A lysine projects from a helix of the Nitrososphaeria acylphosphatase, close to an exposed strand, and this is where the starting nanobody sits. None of the structures or binding outcomes here comes from an experiment: all are computed predictions.

Target: MNDLDWNKDGQIKVRVHIIVKGKVQGVYFRQNAQRVCNGYGVTGWVRNMEDGSVETILEGDKNSVEDAISWFKVGPPSAHVEKIELRYDRYSGEFQDFKINY

Starting nanobody: DVQLVESGGGLVQPGGSLRLSCAYSGSIGRIISTDWYRQAPGKERELVAGIKFNYYGEADSTNYADSVKGRFTISRDSAKNTVYLQMNSLKPEDTAVYYCNAMEYRGGLHTAYWGQGTQVTVSS

The predicted pose of the binder on its target:
């Protein structure tokens, strides 16, 4: 279940917690993340961490969340993403939009 | 941390072939997927091909950008911890720096790492 059992149905709702590391603050990361997630219909939030990383929670359709993850791997043009860490969790349905948390 | 080293880039004439390698080391978990991206001058980095692995480390699925279908093939040599991108029928528009990105799974945590890139130049 928590292994790579690649599920191809594409209709599964997922929740993922992501930490983005690199040159990722002061580069409009959160603003671009909101735009991208809204475009995919992905809900959740994004915030800057004190250690310089960006933290985000994404919820939505598996394919839409995976598209968003692909964007988070790269970030906006001014960013330099060195790595991302993800934890998948059970979909909660608690979010109605994608917000920037300050 | 996982280290990724791309190799196999170079200069090639249109219609030629190259095979890129992405070798990974330092993994203490399981590599569950590897993707190739490319970035041409003045363009955004784009996904080219990906390969995902099942629980036993066997190739489970592959995917390709429309622009490379039928010309590029992604594969794995599990004995060498290496993923390959075979690029046939190369065109000038394939000129880019190619990067691999690998996802490691360990104890509930997925971590994605980038390589440093390898230059592919298709002369026009």
């Amino acid at each position: 279940m928590n292994d790579l059992d690649w599920n191809k149905d594409g209709q599964i709702k997922v929740r993922v917690h992501i930490i983005v590391k690199g040159k990722v603050q002061g580069v409009y990361f959160r603003q671009n993340a909101q735009r991208v997630c809204n475009g995919y219909g992905v809900t959740g939030w994004v915030r800057n961490m004190e250690d310089g990383s960006v933290e985000t929670i994404l919820e939505g359709d598996k394919n839409s969340v995976e598209d968003a993850i692909s964007w988070f791997k790269v970030g906006p043009p001014s960013a330099h993403v060195e790595k991302i860490e993800l934890r998948y969790d059970r979909y909660s349905g608690e979010f109605q939009d994608f917000k920037i948390n300050y | 941390d996982v280290q990724l080293v791309e190799s196999g880039g170079g200069l090639v004439q249109p219609g030629g072939s190259l095979r890129l390698s992405c070798a990974y080391s330092g993994s203490i978990g399981r590599i569950i997927s590897t993707d190739w991206y490319r970035q041409a001058p003045g363009k955004e980095r784009e996904l080219v091909a990906g390969i995902k692995f099942n629980y036993y480390g066997e190739a489970d699925s592959t995917n390709y950008a429309d622009s490379v279908k039928g010309r590029f093939t992604i594969s794995r040599d599990s004995a060498k911890n290496t993923v390959y991108l075979q690029m046939n029928s190369l065109k000038p528009e394939d000129t880019a720096v190619y990067y691999c990105n690998a996802m490691e799974y360990r104890g509930g945590l997925h971590t994605a790492y980038w390589g440093q890139g390898t230059q592919v130049t298709v002369s026009s």

Numbering runs sequentially along each chain, not by an antibody scheme. The lysine is target K73, which forms a salt bridge with binder D35. The binder's CDR3 runs along target residues K83 to Y88, with H110 and A112 making backbone hydrogen bonds to target L86 and I84. Each candidate is compared with the parent sequence, the best design so far.

## Y113->F

Binder Y113, in CDR3, rests against target K83. Replacing it with phenylalanine leaves predicted affinity essentially unchanged, and the parent sequence stays. F113 keeps the contact, so the hydroxyl appears dispensable.

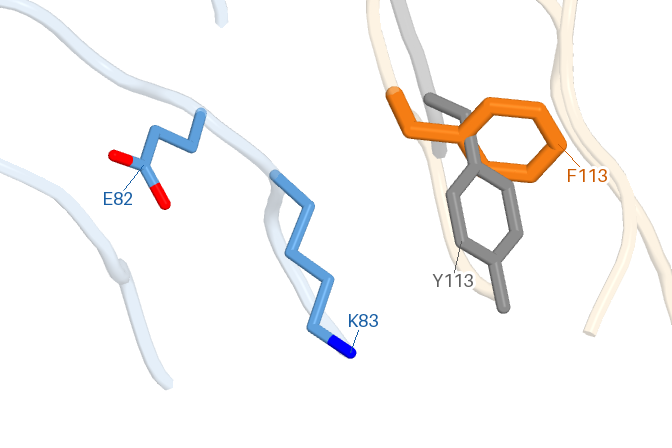
Y113->F near target E82 and K83, with the old side chain gray, the new one orange and target residues blue. The close-ups each come from a single predicted structure, whose polar contacts are dashed; a bond that most other predictions lack is treated as absent in the text.

## D35->T

This mutation replaces the CDR1 aspartate paired with target K73. It is predicted to destabilize the complex severely and is discarded. The candidate has no reliable modelled placement; a plausible cause is that neutral threonine cannot balance the lysine's charge.

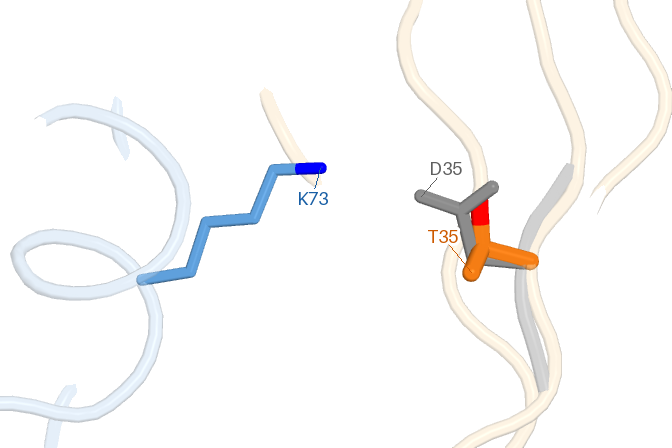
D35->T overlaid on the parent's pose, beside target K73.

## T111->V

Binder T111, in CDR3, only grazes target K83, I84 and E85. With valine here, the candidate is predicted to bind more tightly and becomes the parent sequence. V111 settles against E85. Exchanging a hydroxyl for a methyl group preserves the branched shape and may suit the hydrocarbon part of the glutamate.

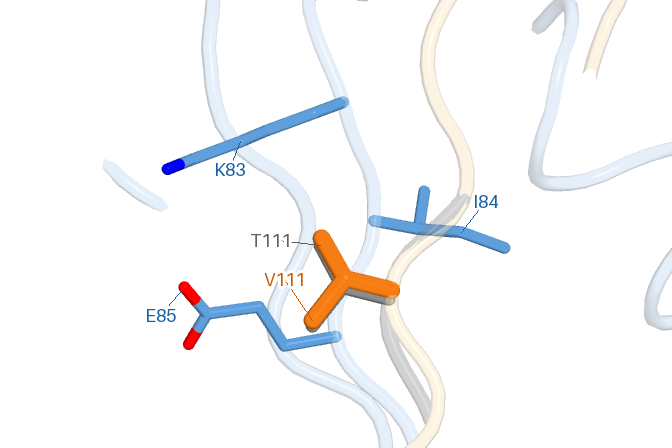
T111->V with target K83, I84 and E85.

## Y105->F and A112->L

In CDR3, Y105 has no persistent target contact, while A112 touches target I84 and bonds to its backbone. Together the mutations are expected to enhance affinity, and both are carried forward.

L112 keeps those interactions and also reaches target K73, while F105 makes no steady contact. Binder V111 now meets target K83, W114 meets target V81, and R106 comes near the similarly charged K83. Binder D35 and N101 lose their bonds to K73. Added nonpolar packing by leucine may outweigh these losses, although neither mutation is tested alone.

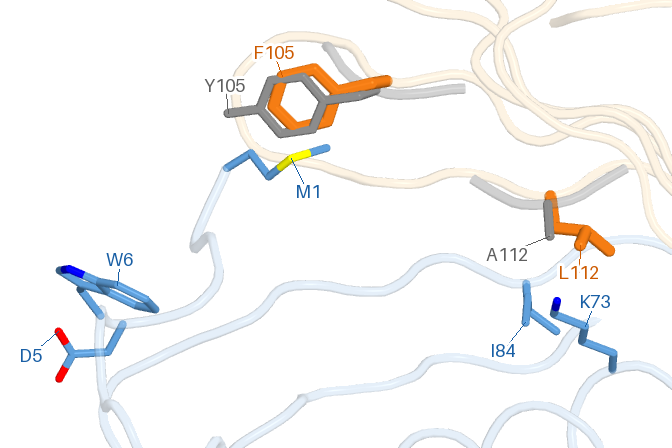
Y105->F and A112->L with target M1, D5, W6, K73 and I84.

## F105->W and L112->P

Binder F105 has no regular partner, whereas L112 contacts target K73 and I84. The pair of mutations is expected to hurt binding badly, so neither is kept. No dependable complex emerges. Proline lacks the amide hydrogen used in strand pairing and could disrupt the link to I84, but the tryptophan may also contribute.

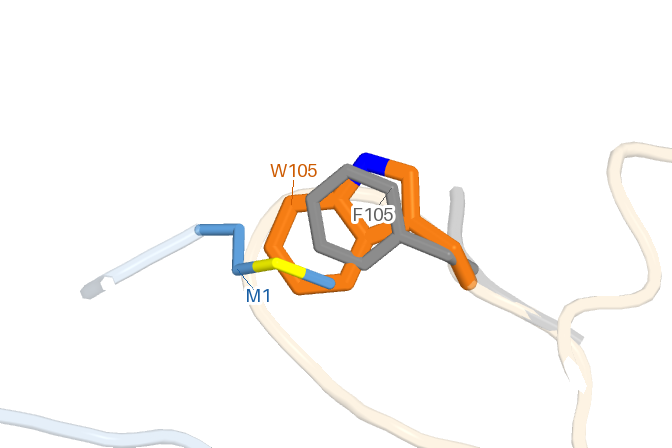
F105->W overlaid on the parent's pose, near target M1.

## L109->Y

In CDR3, L109 lies against target R87. Tyrosine is predicted to bind far more weakly, and leucine remains. Y109 keeps the contact and adds a hydrogen bond to R87, and the salt bridge from binder D35 to target K73 returns, while binder W114 loses contact with target E82. These changes do not readily explain so large a decline.

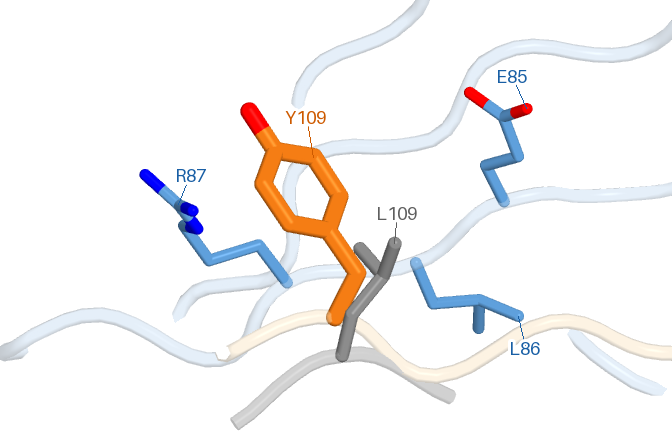
L109->Y with target E85, L86 and R87.

## D35->W

In the current parent sequence, binder D35 only brushes target K73. Tryptophan here is expected to reduce affinity sharply and is dropped. W35 contacts target M1, N2, D3 and W6, with a hydrogen bond to the D3 backbone. The target's N-terminal segment may be a poor anchor. Since threonine also fares badly, aspartate may matter even without a steady salt bridge.

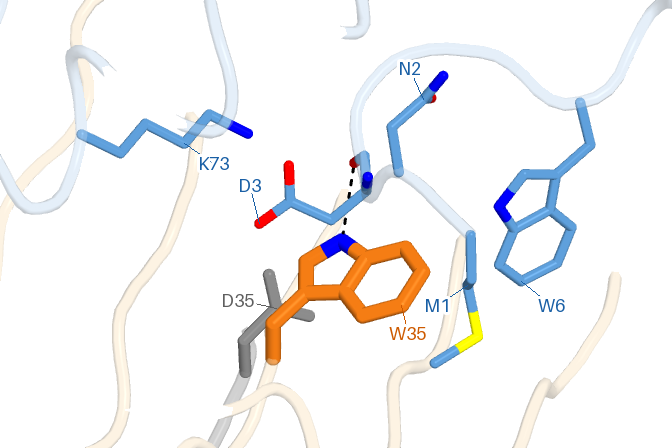
D35->W with target M1, N2, D3, W6 and K73.

## G108->N

Binder G108, in CDR3, makes slight contact with target R87. Asparagine is predicted neither to help nor to hurt appreciably, so glycine stays. N108 merely skims target L86 and R87, suggesting room for a side chain but little for it to grip.

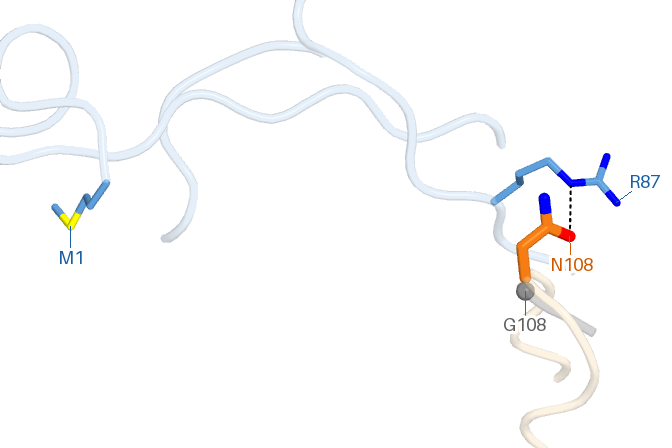
G108->N with target M1 and R87.

## L109->R

Arginine replaces the binder leucine that leans on target R87. A large loss of affinity is predicted, and the parent sequence stands. The model cannot place this candidate with confidence. Repulsion between the arginines is plausible, though the result with neutral tyrosine suggests that shape matters too.

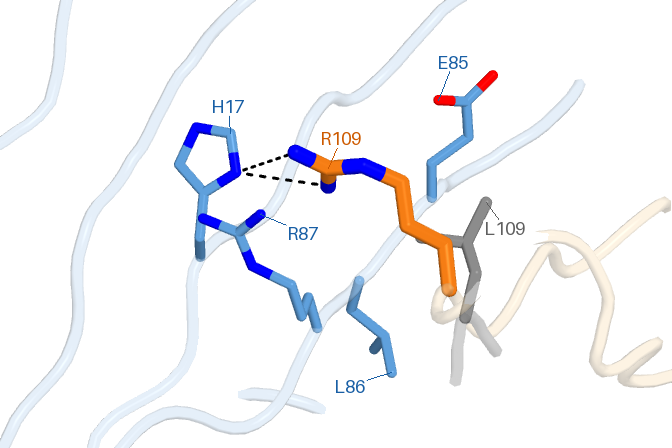
L109->R with target H17, E85, L86 and R87.

## V111->S

Binder V111 sits against target K83 and E85. Serine is predicted to destabilize the complex greatly and is not adopted. S111 hardly reaches the strand. Binder G108 gains a backbone hydrogen bond to target R87, L109 gains contact with E85, and R106 moves away from K83, but these shifts apparently cannot replace the packing of a branched side chain.

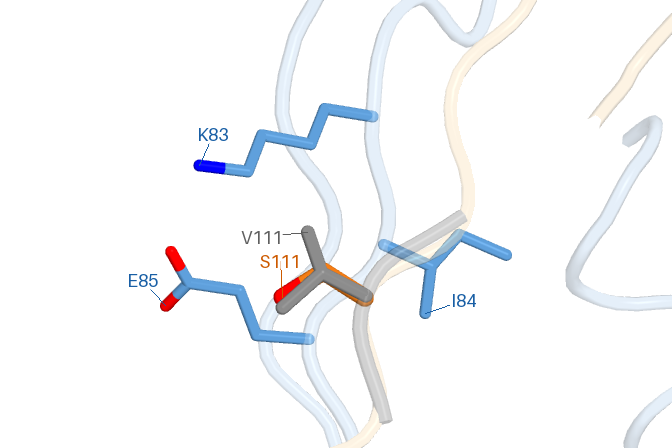
V111->S with target K83, I84 and E85.

## H110->W and L112->D

Binder H110 touches target L86 and Y88, L112 touches K73 and I84, and both bond to the strand's backbone. This candidate is predicted to bind much more weakly and is set aside. Its position on the target is uncertain. Tryptophan may crowd the strand, or aspartate may be costly beside nonpolar I84; the effects cannot be separated.

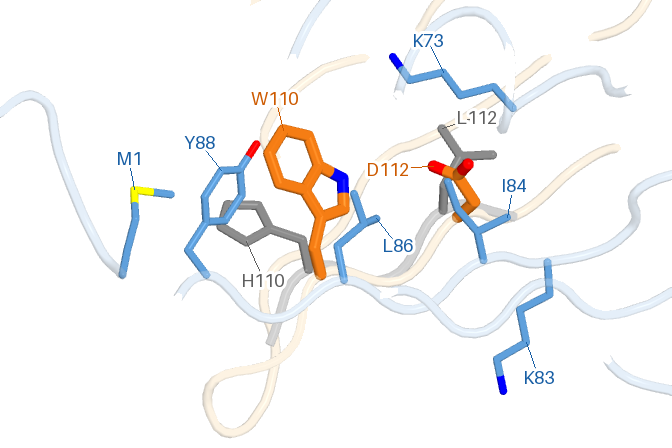
H110->W and L112->D overlaid on the parent's pose, with target K73, I84, L86 and Y88.

## Y113->G

Glycine removes the binder ring that lies against target K83. Expected affinity falls steeply, so tyrosine is retained. No convincing binding arrangement is found. Given that phenylalanine is tolerated, lost packing or a more flexible backbone is a likelier cause than the missing hydroxyl.

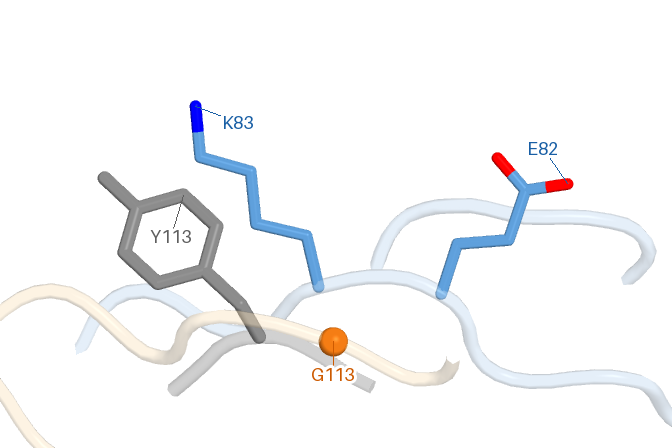
Y113->G overlaid on the parent's pose, with target E82 and K83.

## F105->L

Binder F105 has no lasting contact with the target. With leucine, predicted binding is about the same, and the parent sequence is unchanged. L105 also finds no steady partner, so an aromatic ring seems unnecessary here in this parent.

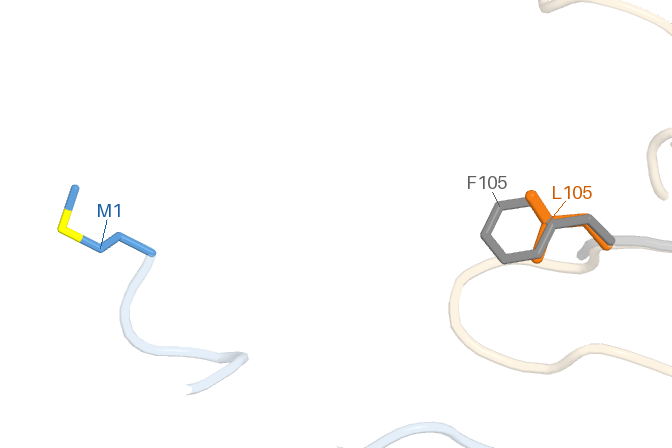
F105->L near target M1.

## L109->V and Y113->K

Binder L109 contacts target R87, and Y113 contacts target K83. Changing both is expected to reduce affinity, and neither mutation goes forward. The shorter V109 only grazes target E85, L86 and R87. K113 still touches K83, placing like charges together, while binder R106 moves away from it. Either lost reach or repulsion could account for the result.

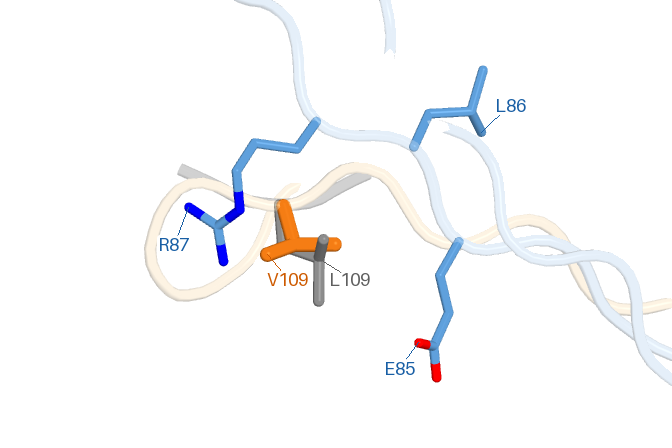
L109->V with target E85, L86 and R87.

## H110->L

Binder H110 bonds to the backbone of target L86 and contacts L86 and Y88. Leucine is predicted to stabilize the complex, making this candidate the parent sequence. L110 preserves these interactions and adds target W6. Binder I32 also meets W6, F105 meets target D5, and R30 forms a salt bridge with D5. Leucine probably suits this hydrophobic cluster better than polar histidine does.

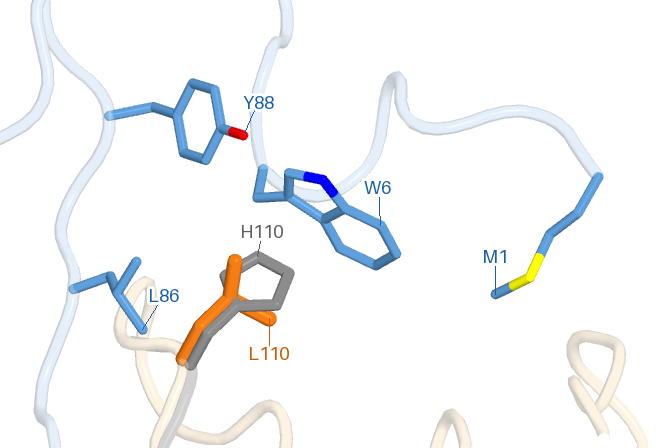
H110->L with target M1, W6, L86 and Y88.

## V111->T

This mutation restores the original threonine where binder V111 contacts target K83 and E85. Predicted affinity hardly moves, and valine stays. T111 holds K83 but loses the packing against E85. Valine's earlier advantage thus seems to depend on its neighbors; in the present setting, either branched residue serves.

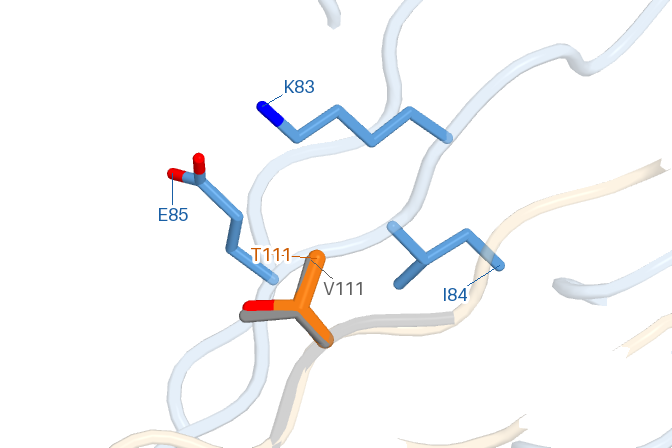
V111->T with target K83, I84 and E85.

## The resulting design

The best design carries Y105->F, H110->L, T111->V and A112->L. It is predicted to bind far more tightly than the starting nanobody, with a confidently modelled interface.

Final sequence: DVQLVESGGGLVQPGGSLRLSCAYSGSIGRIISTDWYRQAPGKERELVAGIKFNYYGEADSTNYADSVKGRFTISRDSAKNTVYLQMNSLKPEDTAVYYCNAMEFRGGLLVLYWGQGTQVTVSS

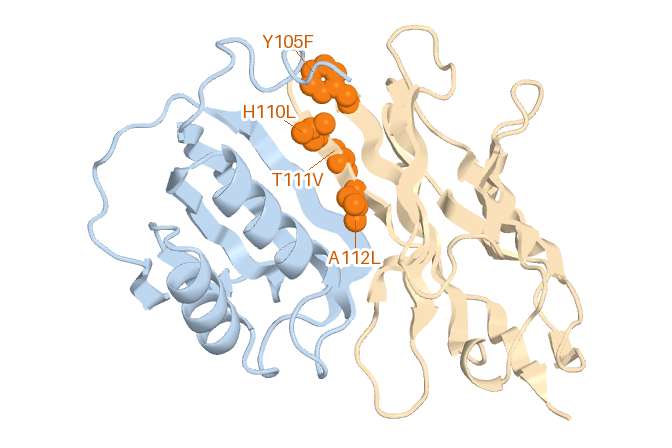
The whole final complex, with the target pale blue, the binder pale orange and side chains that differ from the start as orange spheres.

The predictions favor a CDR3 that pairs with the target strand, through backbone bonds from binder positions 110, 112 and 114 to target L86, I84 and E82. Leucine suits position 110, against target W6, L86 and Y88, and appears to suit 112, against K73 and I84. The charged target residues K83, E85 and R87 are well served by uncharged packing partners: leucine at 109, valine or threonine at 111, and tyrosine or phenylalanine at 113. Aspartate is preferred at 35, while 105 and 108 allow some variation.

The predictions disfavor shrinking 111 to serine or 113 to glycine, placing tyrosine or arginine at 109, and placing threonine or tryptophan at 35. Proline or aspartate at 112, tryptophan at 110 and lysine at 113 are also suspect, though each appears only alongside another mutation. Overall, the modelled site rewards well-fitted nonpolar side chains on a paired backbone more consistently than extra polar bonds.